# An antibody Fv against a Spiroplasma phage protein

Target, a Spiroplasma phage protein or one domain of it: MKEYICSNCSKPAELKKINQLNTIIVFCKDCAIKEFNAQHTENNNIECDSCRKPSQYMTVSQLNRIKNLCENCLLKDYKEI

Starting Fv: VH: DVQLQESGPSLVKPSQTLSLTCSVTGDSVDKHWWSWIRKFPGNRLEYMGYVLINGKTIYNPSLKSRISITRDTSKNQYYLDLNSVTTEDTATYYCANINNDYWGQGTLVTVSA VL: DIVLTQSPATLSVTPGNSVSLSCRASQSIDKRLHWYQQKSHESPRLLIKYASTLMSGIPSRFSGSGSGTDFTLSINSVETEDFGMYFCQQGYILPDTFGGGTKLEIK

Computed backbone of the complex, before any changes:
Amino acid sequence: MKEYICSNCSKPAELKKINQLNTIIVFCKDCAIKEFNAQHTENNNIECDSCRKPSQYMTVSQLNRIKNLCENCLLKDYKEI
Amino acid sequence: DVQLQESGPSLVKPSQTLSLTCSVTGDSVDKHWWSWIRKFPGNRLEYMGYVLINGKTIYNPSLKSRISITRDTSKNQYYLDLNSVTTEDTATYYCANINNDYWGQGTLVTVSA
Amino acid sequence: DIVLTQSPATLSVTPGNSVSLSCRASQSIDKRLHWYQQKSHESPRLLIKYASTLMSGIPSRFSGSGSGTDFTLSINSVETEDFGMYFCQQGYILPDTFGGGTKLEIK
């Protein structure tokens, strides 16, 4: 089985996406989440802005809007390796 | 539990740079959003800026030309530099996380000739 | 910037009575409004997140309500330890902003 190493650290990669240069980039989950500056939230009473399931993360959009997202919505452009 | 502690001078002269340190215990400085907040005489609170998880900073536009927030992960600290201070910068300065679940004790900085 | 207007500026109350503090936002912020208490010589303490979610360790006499632009912090049966400053803060768009505060004082 071929092992991939996260593009940003030395951990095994778990996720992939296509970057702006049309190449496949691989990440561990922690680095994929960090790409969005996403802070884990402890409270599950706050709904995801996209799907209304419980939120797991707080992040910031390019317009400085504070967003609450579940993991699936945060990582929607990533696929498992 | 997360604990935050501000340190730095209590008196700064006009035109100098105000420099403060926030020491963080109980959590890693590169795992959360961290902020500087100040309270003016008269009880007005103002967010000054943030350092985000990947090191990106977001500053209050009113301060953008004068403010710098940095961090040192090996010391688990983050810092405020506010350049060219005036007496209107006299305030109590707090470090806090982005959700404001934890605040430091606050440190009064007086800007006076 | 989103402006938060708190009223009244000062609220005098006899312990045992109930009070409501108002915070109004200059635009809709959905439920992204948070309430803080600050007693003399202390740091602010987060009471309520997202308009109505009471933080762990905060007495149940505190409650919050509202959405959009109009928000209320309610304190049932005020106790002597409740006197101090109360601030609202929006967490909708950076930079976050605070209201001007309401001073809760003994009548």
């Amino acid at each position: 089985m071929k092992e991939y190493i996260c593009s940003n650290c030395s951990k095994p990669a778990e996720l992939k996406k296509i970057n702006q240069l049309n190449t496949i980039i691989v990440f561990c989950k922690d680095c994929a989440i960090k790409e969005f500056n996403a802070q884990h939230t402890e409270n599950n009473n706050i709904e995801c802005d996209s799907c209304r399931k419980p939120s797991q993360y707080m992040t910031v959009s390019q317009l400085n809007r504070i967003k609450n997202l579940c993991e699936n919505c945060l990582l929607k452009d990533y696929k498992e390796i | 539990d997360v604990q935050l502690q501000e340190s730095g001078p209590s008196l700064v002269k006009p035109s100098q740079t105000l420099s403060l340190t926030c020491s963080v215990t109980g959590d890693s400085v590169d795992k959360h959003w961290w902020s500087w907040i100040r309270k003016f005489p008269g009880n007005r609170l103002e967010y000054m800026g943030y350092v985000l998880i990947n090191g990106k900073t977001i500053y209050n536009p009113s301060l953008k030309s004068r403010i710098s927030i940095t961090r040192d992960t090996s010391k688990n600290q983050y810092y405020l530099d506010l350049n060219s201070v005036t007496t209107e910068d006299t305030a109590t300065y707090y470090c806090a996380n982005i959700n404001n679940d934890y605040w430091g004790q606050g440190t009064l900085v007086t800007v006076s000739a | 910037d989103i402006v938060l207007t708190q009223s009244p500026a000062t609220l005098s109350v006899t312990p045992g009575n109930s009070v409501s503090l108002s915070c109004r936002a200059s635009q809709s912020i959905d439920k992204r409004l948070h309430w803080y208490q600050q007693k003399s010589h202390e740091s602010p303490r987060l009471l309520i997140k997202y308009a109505s979610t009471l933080m762990s360790g905060i007495p149940s006499r505190f409650s919050g309500s509202g959405s959009g632009t109009d928000f209320t912090l309610s304190i049932n049966s005020v106790e002597t330890e409740d006197f101090g400053m109360y601030f609202c803060q929006q967490g909708y768009i950076l930079p976050d902003t605070f209201g001007g505060g309401t001073k809760l004082e003994i009548k």

The site spans a helical stretch around Lys34, a loop region from Asn37 to Asp49, and strand residues between Met58 and Asn68. Residues marked VH or VL are the binder's, numbered sequentially along each chain; all others are the target's. Every structure and binding effect here is a computational prediction, not a measurement. Each mutant is compared with the parent, the best design so far.

## The VH loops and CDR-L3

Q: Would VH histidine 32 to arginine, VH lysine 56 to arginine and VL aspartate 96 to glutamine tighten or loosen the grip?

A: Tighten it, in the prediction, so this becomes the parent. VH Arg32 still lies against Gln39 but lacks histidine's hydrogen bond. VH Arg56 hydrogen-bonds to Asn64, where lysine only grazed Asn37. VL Gln96 settles against Ile66, which may prefer an uncharged neighbour. No single substitution can be credited.

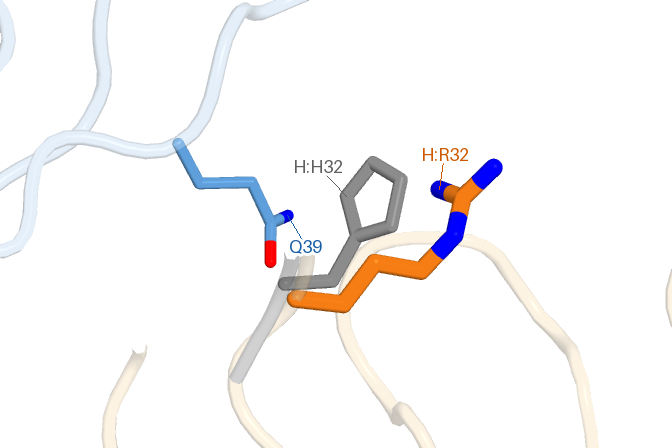
VH histidine 32 to arginine beside Gln39, with the old side chain gray, the new orange and target residues blue. Dashes in these pictures mark polar contacts in a single prediction; the text goes by what most predictions agree on, which may be fewer bonds.

Q: With VH isoleucine 53 to proline and VL isoleucine 93 to glutamate, is the complex more or less stable?

A: More stable, as modelled, and both substitutions join the parent. VH Pro53 keeps touching Lys34 and Asn37, but loses Ala38, Gln39 and a backbone hydrogen bond. VL Glu93 leaves Asn64 and stays against Arg65. Salt bridges appear from VH Asp30 to Lys34 and from VH Lys31 to the target's Asp30, perhaps because proline reshapes the neighbouring loops.

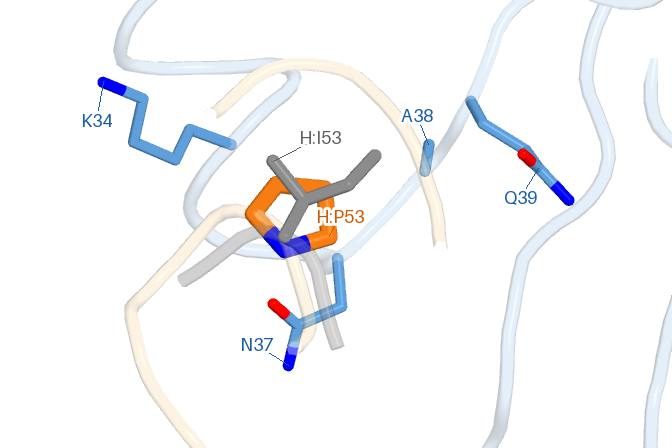
VH isoleucine 53 to proline, with Lys34, Asn37, Ala38 and Gln39.

Q: Do VH lysine 31 to arginine, VL leucine 94 to glutamine and VL glutamine 96 to tyrosine give the target a stronger partner?

A: No, a weaker one is predicted. VH Arg31 keeps the salt bridge but approaches positively charged Lys11. VL Tyr96 still meets Ile66, while polar VL Gln94 gives up leucine's packing on Val60 and Asn64. VH Arg56 also loses its hydrogen bond.

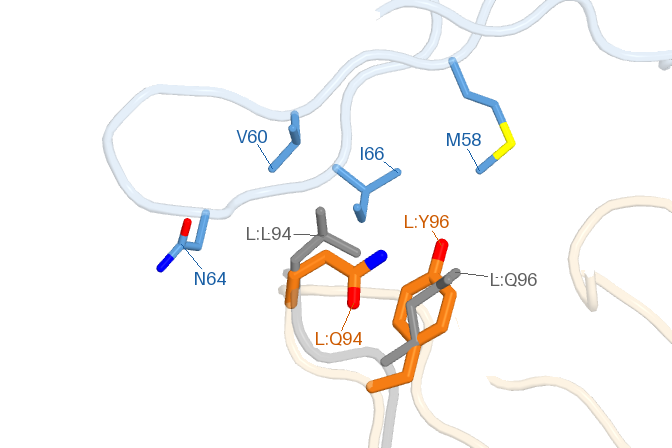
VL leucine 94 to glutamine and glutamine 96 to tyrosine, with Val60, Asn64 and Ile66.

Q: After VH arginine 56 to serine, VL threonine 53 to isoleucine and VL glycine 91 to tyrosine, is binding more or less avid?

A: Less avid, the model suggests. Serine is too short to reach Asn64. VL Ile53 gains packing on Asn45 and Ile46, and VL Tyr91 on Ile66, but VH Trp33 loses Thr59 and Ile66. The added bulk may displace an existing contact.

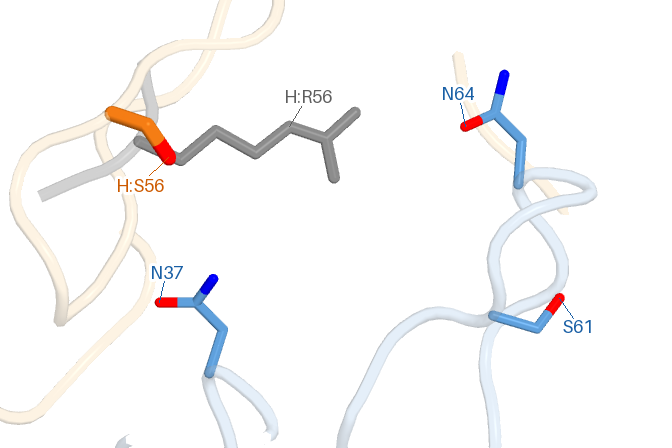
VH arginine 56 to serine, with Asn37, Ser61 and Asn64.

Q: What is the effect of VH proline 53 to arginine, VH asparagine 54 to phenylalanine and VL tyrosine 92 to asparagine?

A: Negative, and strongly so in the prediction. VH Arg53 bonds to the Ala38 backbone but abandons Lys34 and Asn37. VH Phe54 cannot make asparagine's side-chain hydrogen bond to Asn37, and VL Asn92 loses Arg65. Two patches erode together.

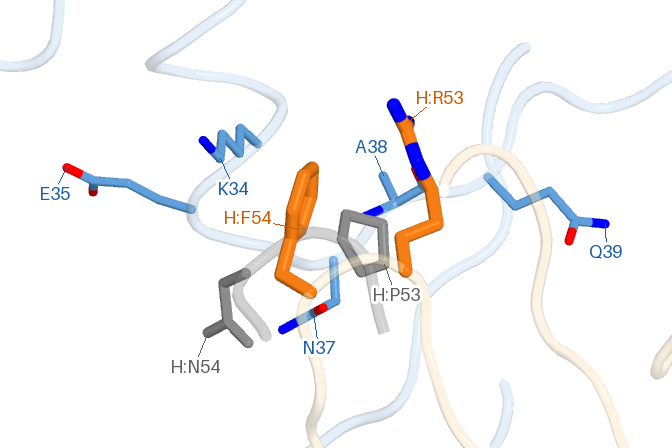
VH proline 53 to arginine and asparagine 54 to phenylalanine, with Lys34, Asn37 and Ala38.

Q: Do VH asparagine 99 to isoleucine, VL glycine 91 to asparagine and VL tyrosine 92 to leucine help or harm?

A: Neither, really, as computed, so the parent stays. VH Ile99 trades a hydrogen bond to Gln39 for packing. VL Asn91 only brushes Met58 and Ile66. VL Leu92 drops tyrosine's hydrogen bond to Arg65 but still packs there and keeps the backbone bond to Ile66.

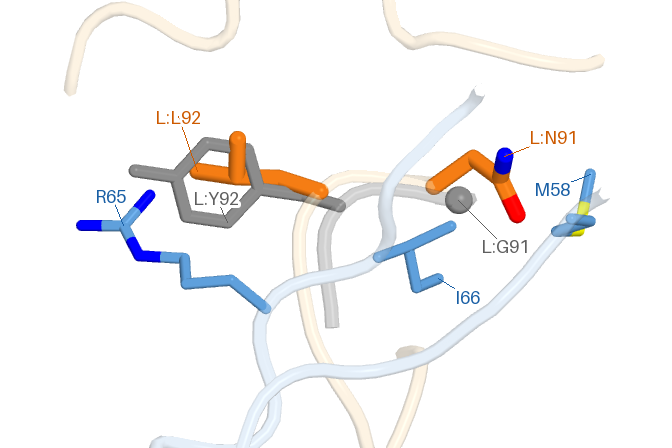
VL tyrosine 92 to leucine and glycine 91 to asparagine, with Met58, Arg65 and Ile66.

## Along the helix and its adjoining loop

Q: Would VH aspartate 30 to tyrosine, VH lysine 31 to glutamate and VL threonine 53 to valine tighten or loosen the grip?

A: Loosen it, the model says. Both salt bridges to the helix vanish: tyrosine has no charge for Lys34, and glutamate has the same charge as the target's Asp30. VL Val53, like threonine, hardly reaches the target, so the lost charge pairs are the likelier cause.

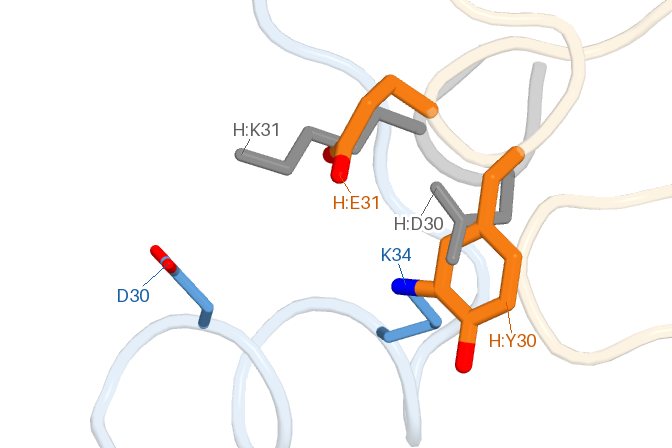
VH lysine 31 to glutamate and aspartate 30 to tyrosine, with the target's Asp30 and Lys34.

Q: With VH arginine 32 to glycine, VH isoleucine 58 to phenylalanine and VH asparagine 100 to tyrosine, is the complex more or less stable?

A: Less stable, by prediction. In the current parent, VH Arg32 packs on Gln39, bonds to the His40 backbone and pairs with Glu42; glycine surrenders nearly all of this. VH Tyr100 swaps a backbone bond at Glu42 for contacts with Gln39 and His40, apparently without compensating. VH Phe58 stays at the fringe of Asn64.

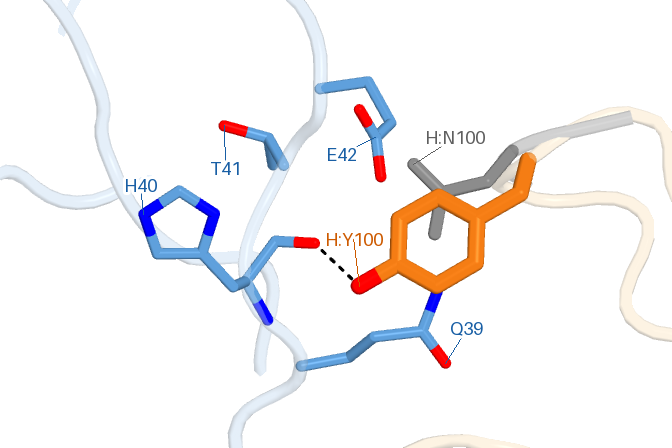
VH asparagine 100 to tyrosine, with Gln39, His40, Thr41 and Glu42.

## Around the strands and Asn37

Q: Do VL glycine 91 to asparagine and VL tyrosine 92 to leucine, on their own, give the target a stronger partner?

A: No, an equivalent one is expected. Leucine again keeps the Arg65 packing and Ile66 backbone bond, while asparagine remains marginal. Tyrosine's side-chain hydrogen bond seems dispensable, and the earlier VH Ile99 appears to have mattered little.

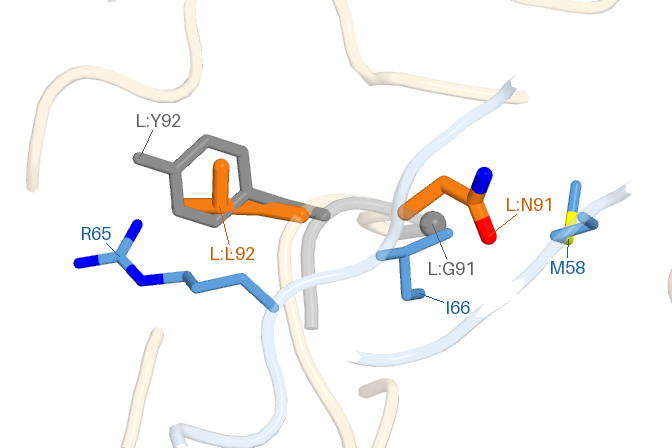
VL glycine 91 to asparagine and tyrosine 92 to leucine, near Met58, Arg65 and Ile66.

Q: After VH leucine 52 to threonine, VL tyrosine 50 to glutamine and VL tyrosine 92 to tryptophan, is binding more or less avid?

A: Far less avid, as modelled. VH Thr52 adds a hydrogen bond to Asn37, but VL Gln50 loses one to Asn68. VL Trp92 keeps the same contacts leucine did, and VH Trp33 slips off Ile66. These changes do not fully explain so large a drop.

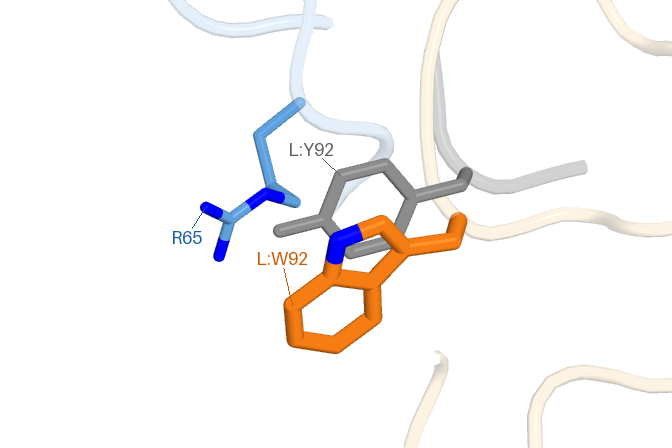
VL tyrosine 92 to tryptophan beside Arg65.

Q: What is the effect of VH arginine 32 to serine, VH leucine 52 to valine and VL glutamine 96 to glutamate?

A: Negative, with a large predicted loss. VH Ser32 touches Gln39 but reaches neither His40 nor Glu42. VH Val52 still meets Asn37. VL Glu96 still meets Ile66, but puts a charge against a hydrophobic side chain, which may be costly.

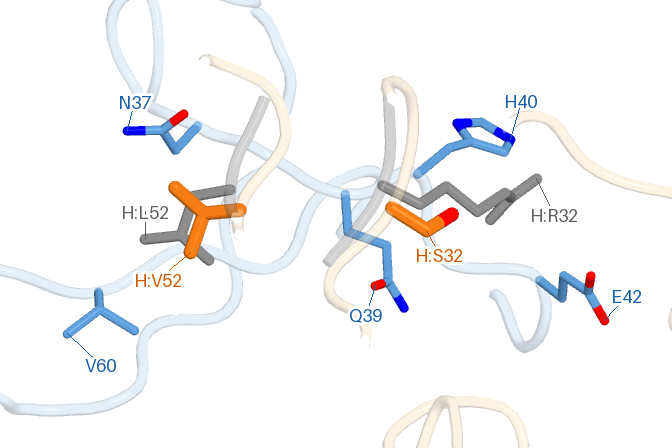
VH arginine 32 to serine and leucine 52 to valine, with Asn37, Gln39, His40 and Glu42.

Q: Do VH leucine 52 to valine, VH asparagine 99 to serine and VL leucine 94 to methionine help or harm?

A: They harm predicted binding. VH Val52 and VH Ser99 keep their predecessors' contacts. VL Met94 holds Val60 and Ile66 but no longer packs on Asn64, and VH Arg32 leaves Gln39. Side-chain shape may matter here, though the contacts say little.

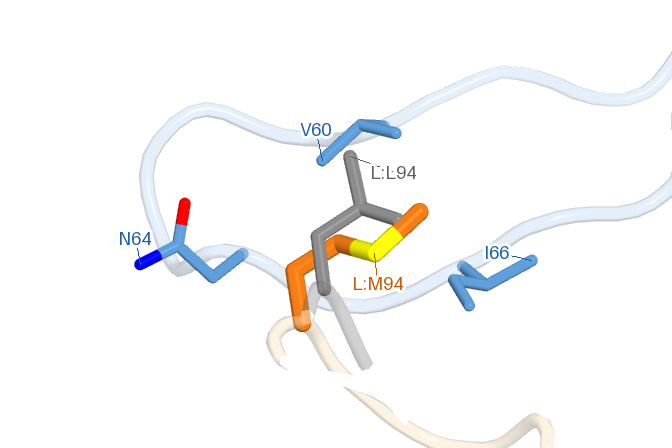
VL leucine 94 to methionine, with Val60, Asn64 and Ile66.

Q: Would VH isoleucine 98 to threonine and VL glycine 91 to asparagine tighten or loosen the grip?

A: Neither, the prediction suggests, and the parent stays. Neither residue at VH 98 makes a lasting target contact, and VL Asn91 again only skims Met58 and Ile66. Both substitutions seem tolerated because they engage so little.

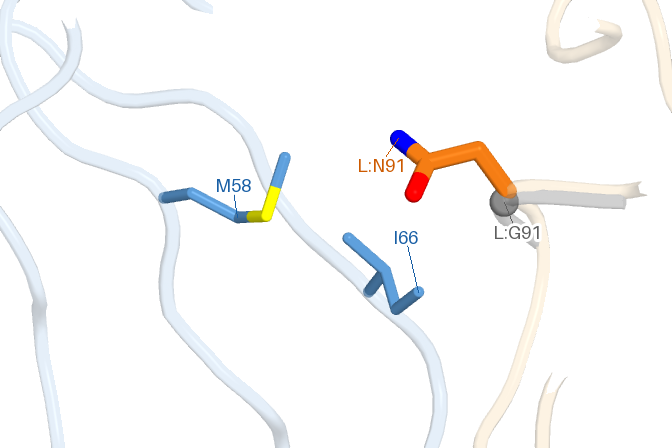
VL glycine 91 to asparagine, with Met58 and Ile66.

Q: With VH leucine 52 to glutamate and VL glycine 91 to tryptophan, is the complex more or less stable?

A: Much less stable, as computed. VH Glu52 gains a hydrogen bond to Asn37, and VL Trp91 packs on Met58 and Ile66. Yet both helix salt bridges disappear, along with the bond from VH Arg32 to His40. The new charge or bulk may shift the whole Fv.

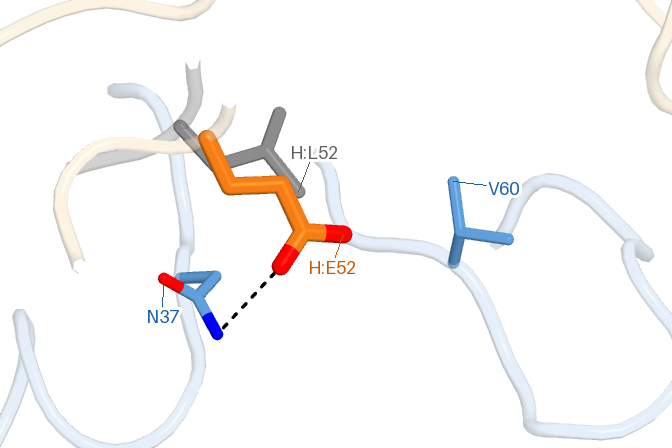
VH leucine 52 to glutamate, with Asn37 and Val60.

## The Gln39 and Asn68 contacts

Q: Do VH arginine 32 to phenylalanine, VH asparagine 97 to serine and VL tyrosine 50 to aspartate give the target a stronger partner?

A: No, a far weaker one is predicted. VH Phe32 packs on Gln39 but cannot replace arginine's polar bonds. VH Ser97 and the unchanged VH Asn99 lose hydrogen bonds to Gln39. VL Asp50 stays against Ile46 but no longer bonds to Asn68.

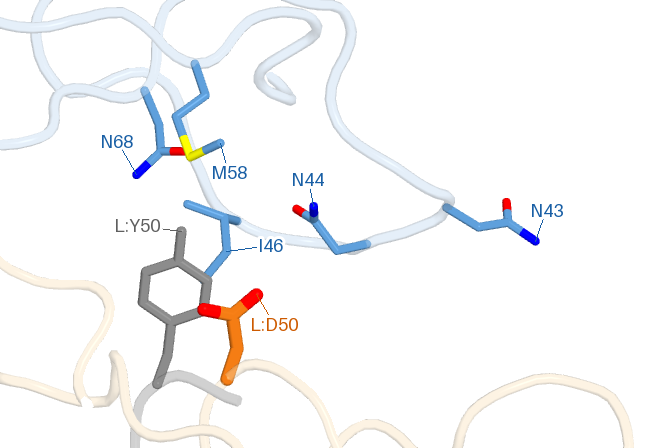
VL tyrosine 50 to aspartate, with Asn43, Ile46, Met58 and Asn68.

## The whole interface

The best design is the second mutant, carrying VH Arg32, Pro53 and Arg56 with VL Glu93 and Gln96. It is predicted to bind far better than the start, with moderate confidence in the modelled interface.

Final Fv: VH: DVQLQESGPSLVKPSQTLSLTCSVTGDSVDKRWWSWIRKFPGNRLEYMGYVLPNGRTIYNPSLKSRISITRDTSKNQYYLDLNSVTTEDTATYYCANINNDYWGQGTLVTVSA VL: DIVLTQSPATLSVTPGNSVSLSCRASQSIDKRLHWYQQKSHESPRLLIKYASTLMSGIPSRFSGSGSGTDFTLSINSVETEDFGMYFCQQGYELPQTFGGGTKLEIK

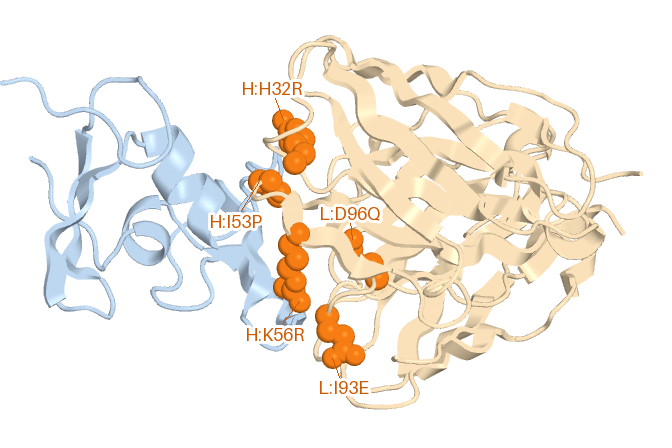
The final complex, with the target pale blue, the binder pale orange and side chains that differ from the start as orange spheres.

The predictions favor complementary charges along the helix and loop: VH Asp30 for Lys34, VH Lys31 for the target's Asp30, and VH Arg32 for Glu42. They favor hydrogen-bonding side chains at VH Asn54 for Asn37, VH Arg56 for Asn64 and VL Tyr50 for Asn68. VH Trp33 and VL Leu94 supply hydrophobic cover over Val60 and Ile66, with uncharged VL Gln96 alongside. VH Trp33 and VL Arg32, which pairs with Asp49, are never substituted.

VL 92 accepts tyrosine or leucine against Arg65, and VL 91 glycine or asparagine. The predictions argue against aromatic bulk at VL 91, replacing VH Leu52 or Arg32, and breaking the helix salt bridges. Because substitutions always come in groups, each of these preferences is an inference.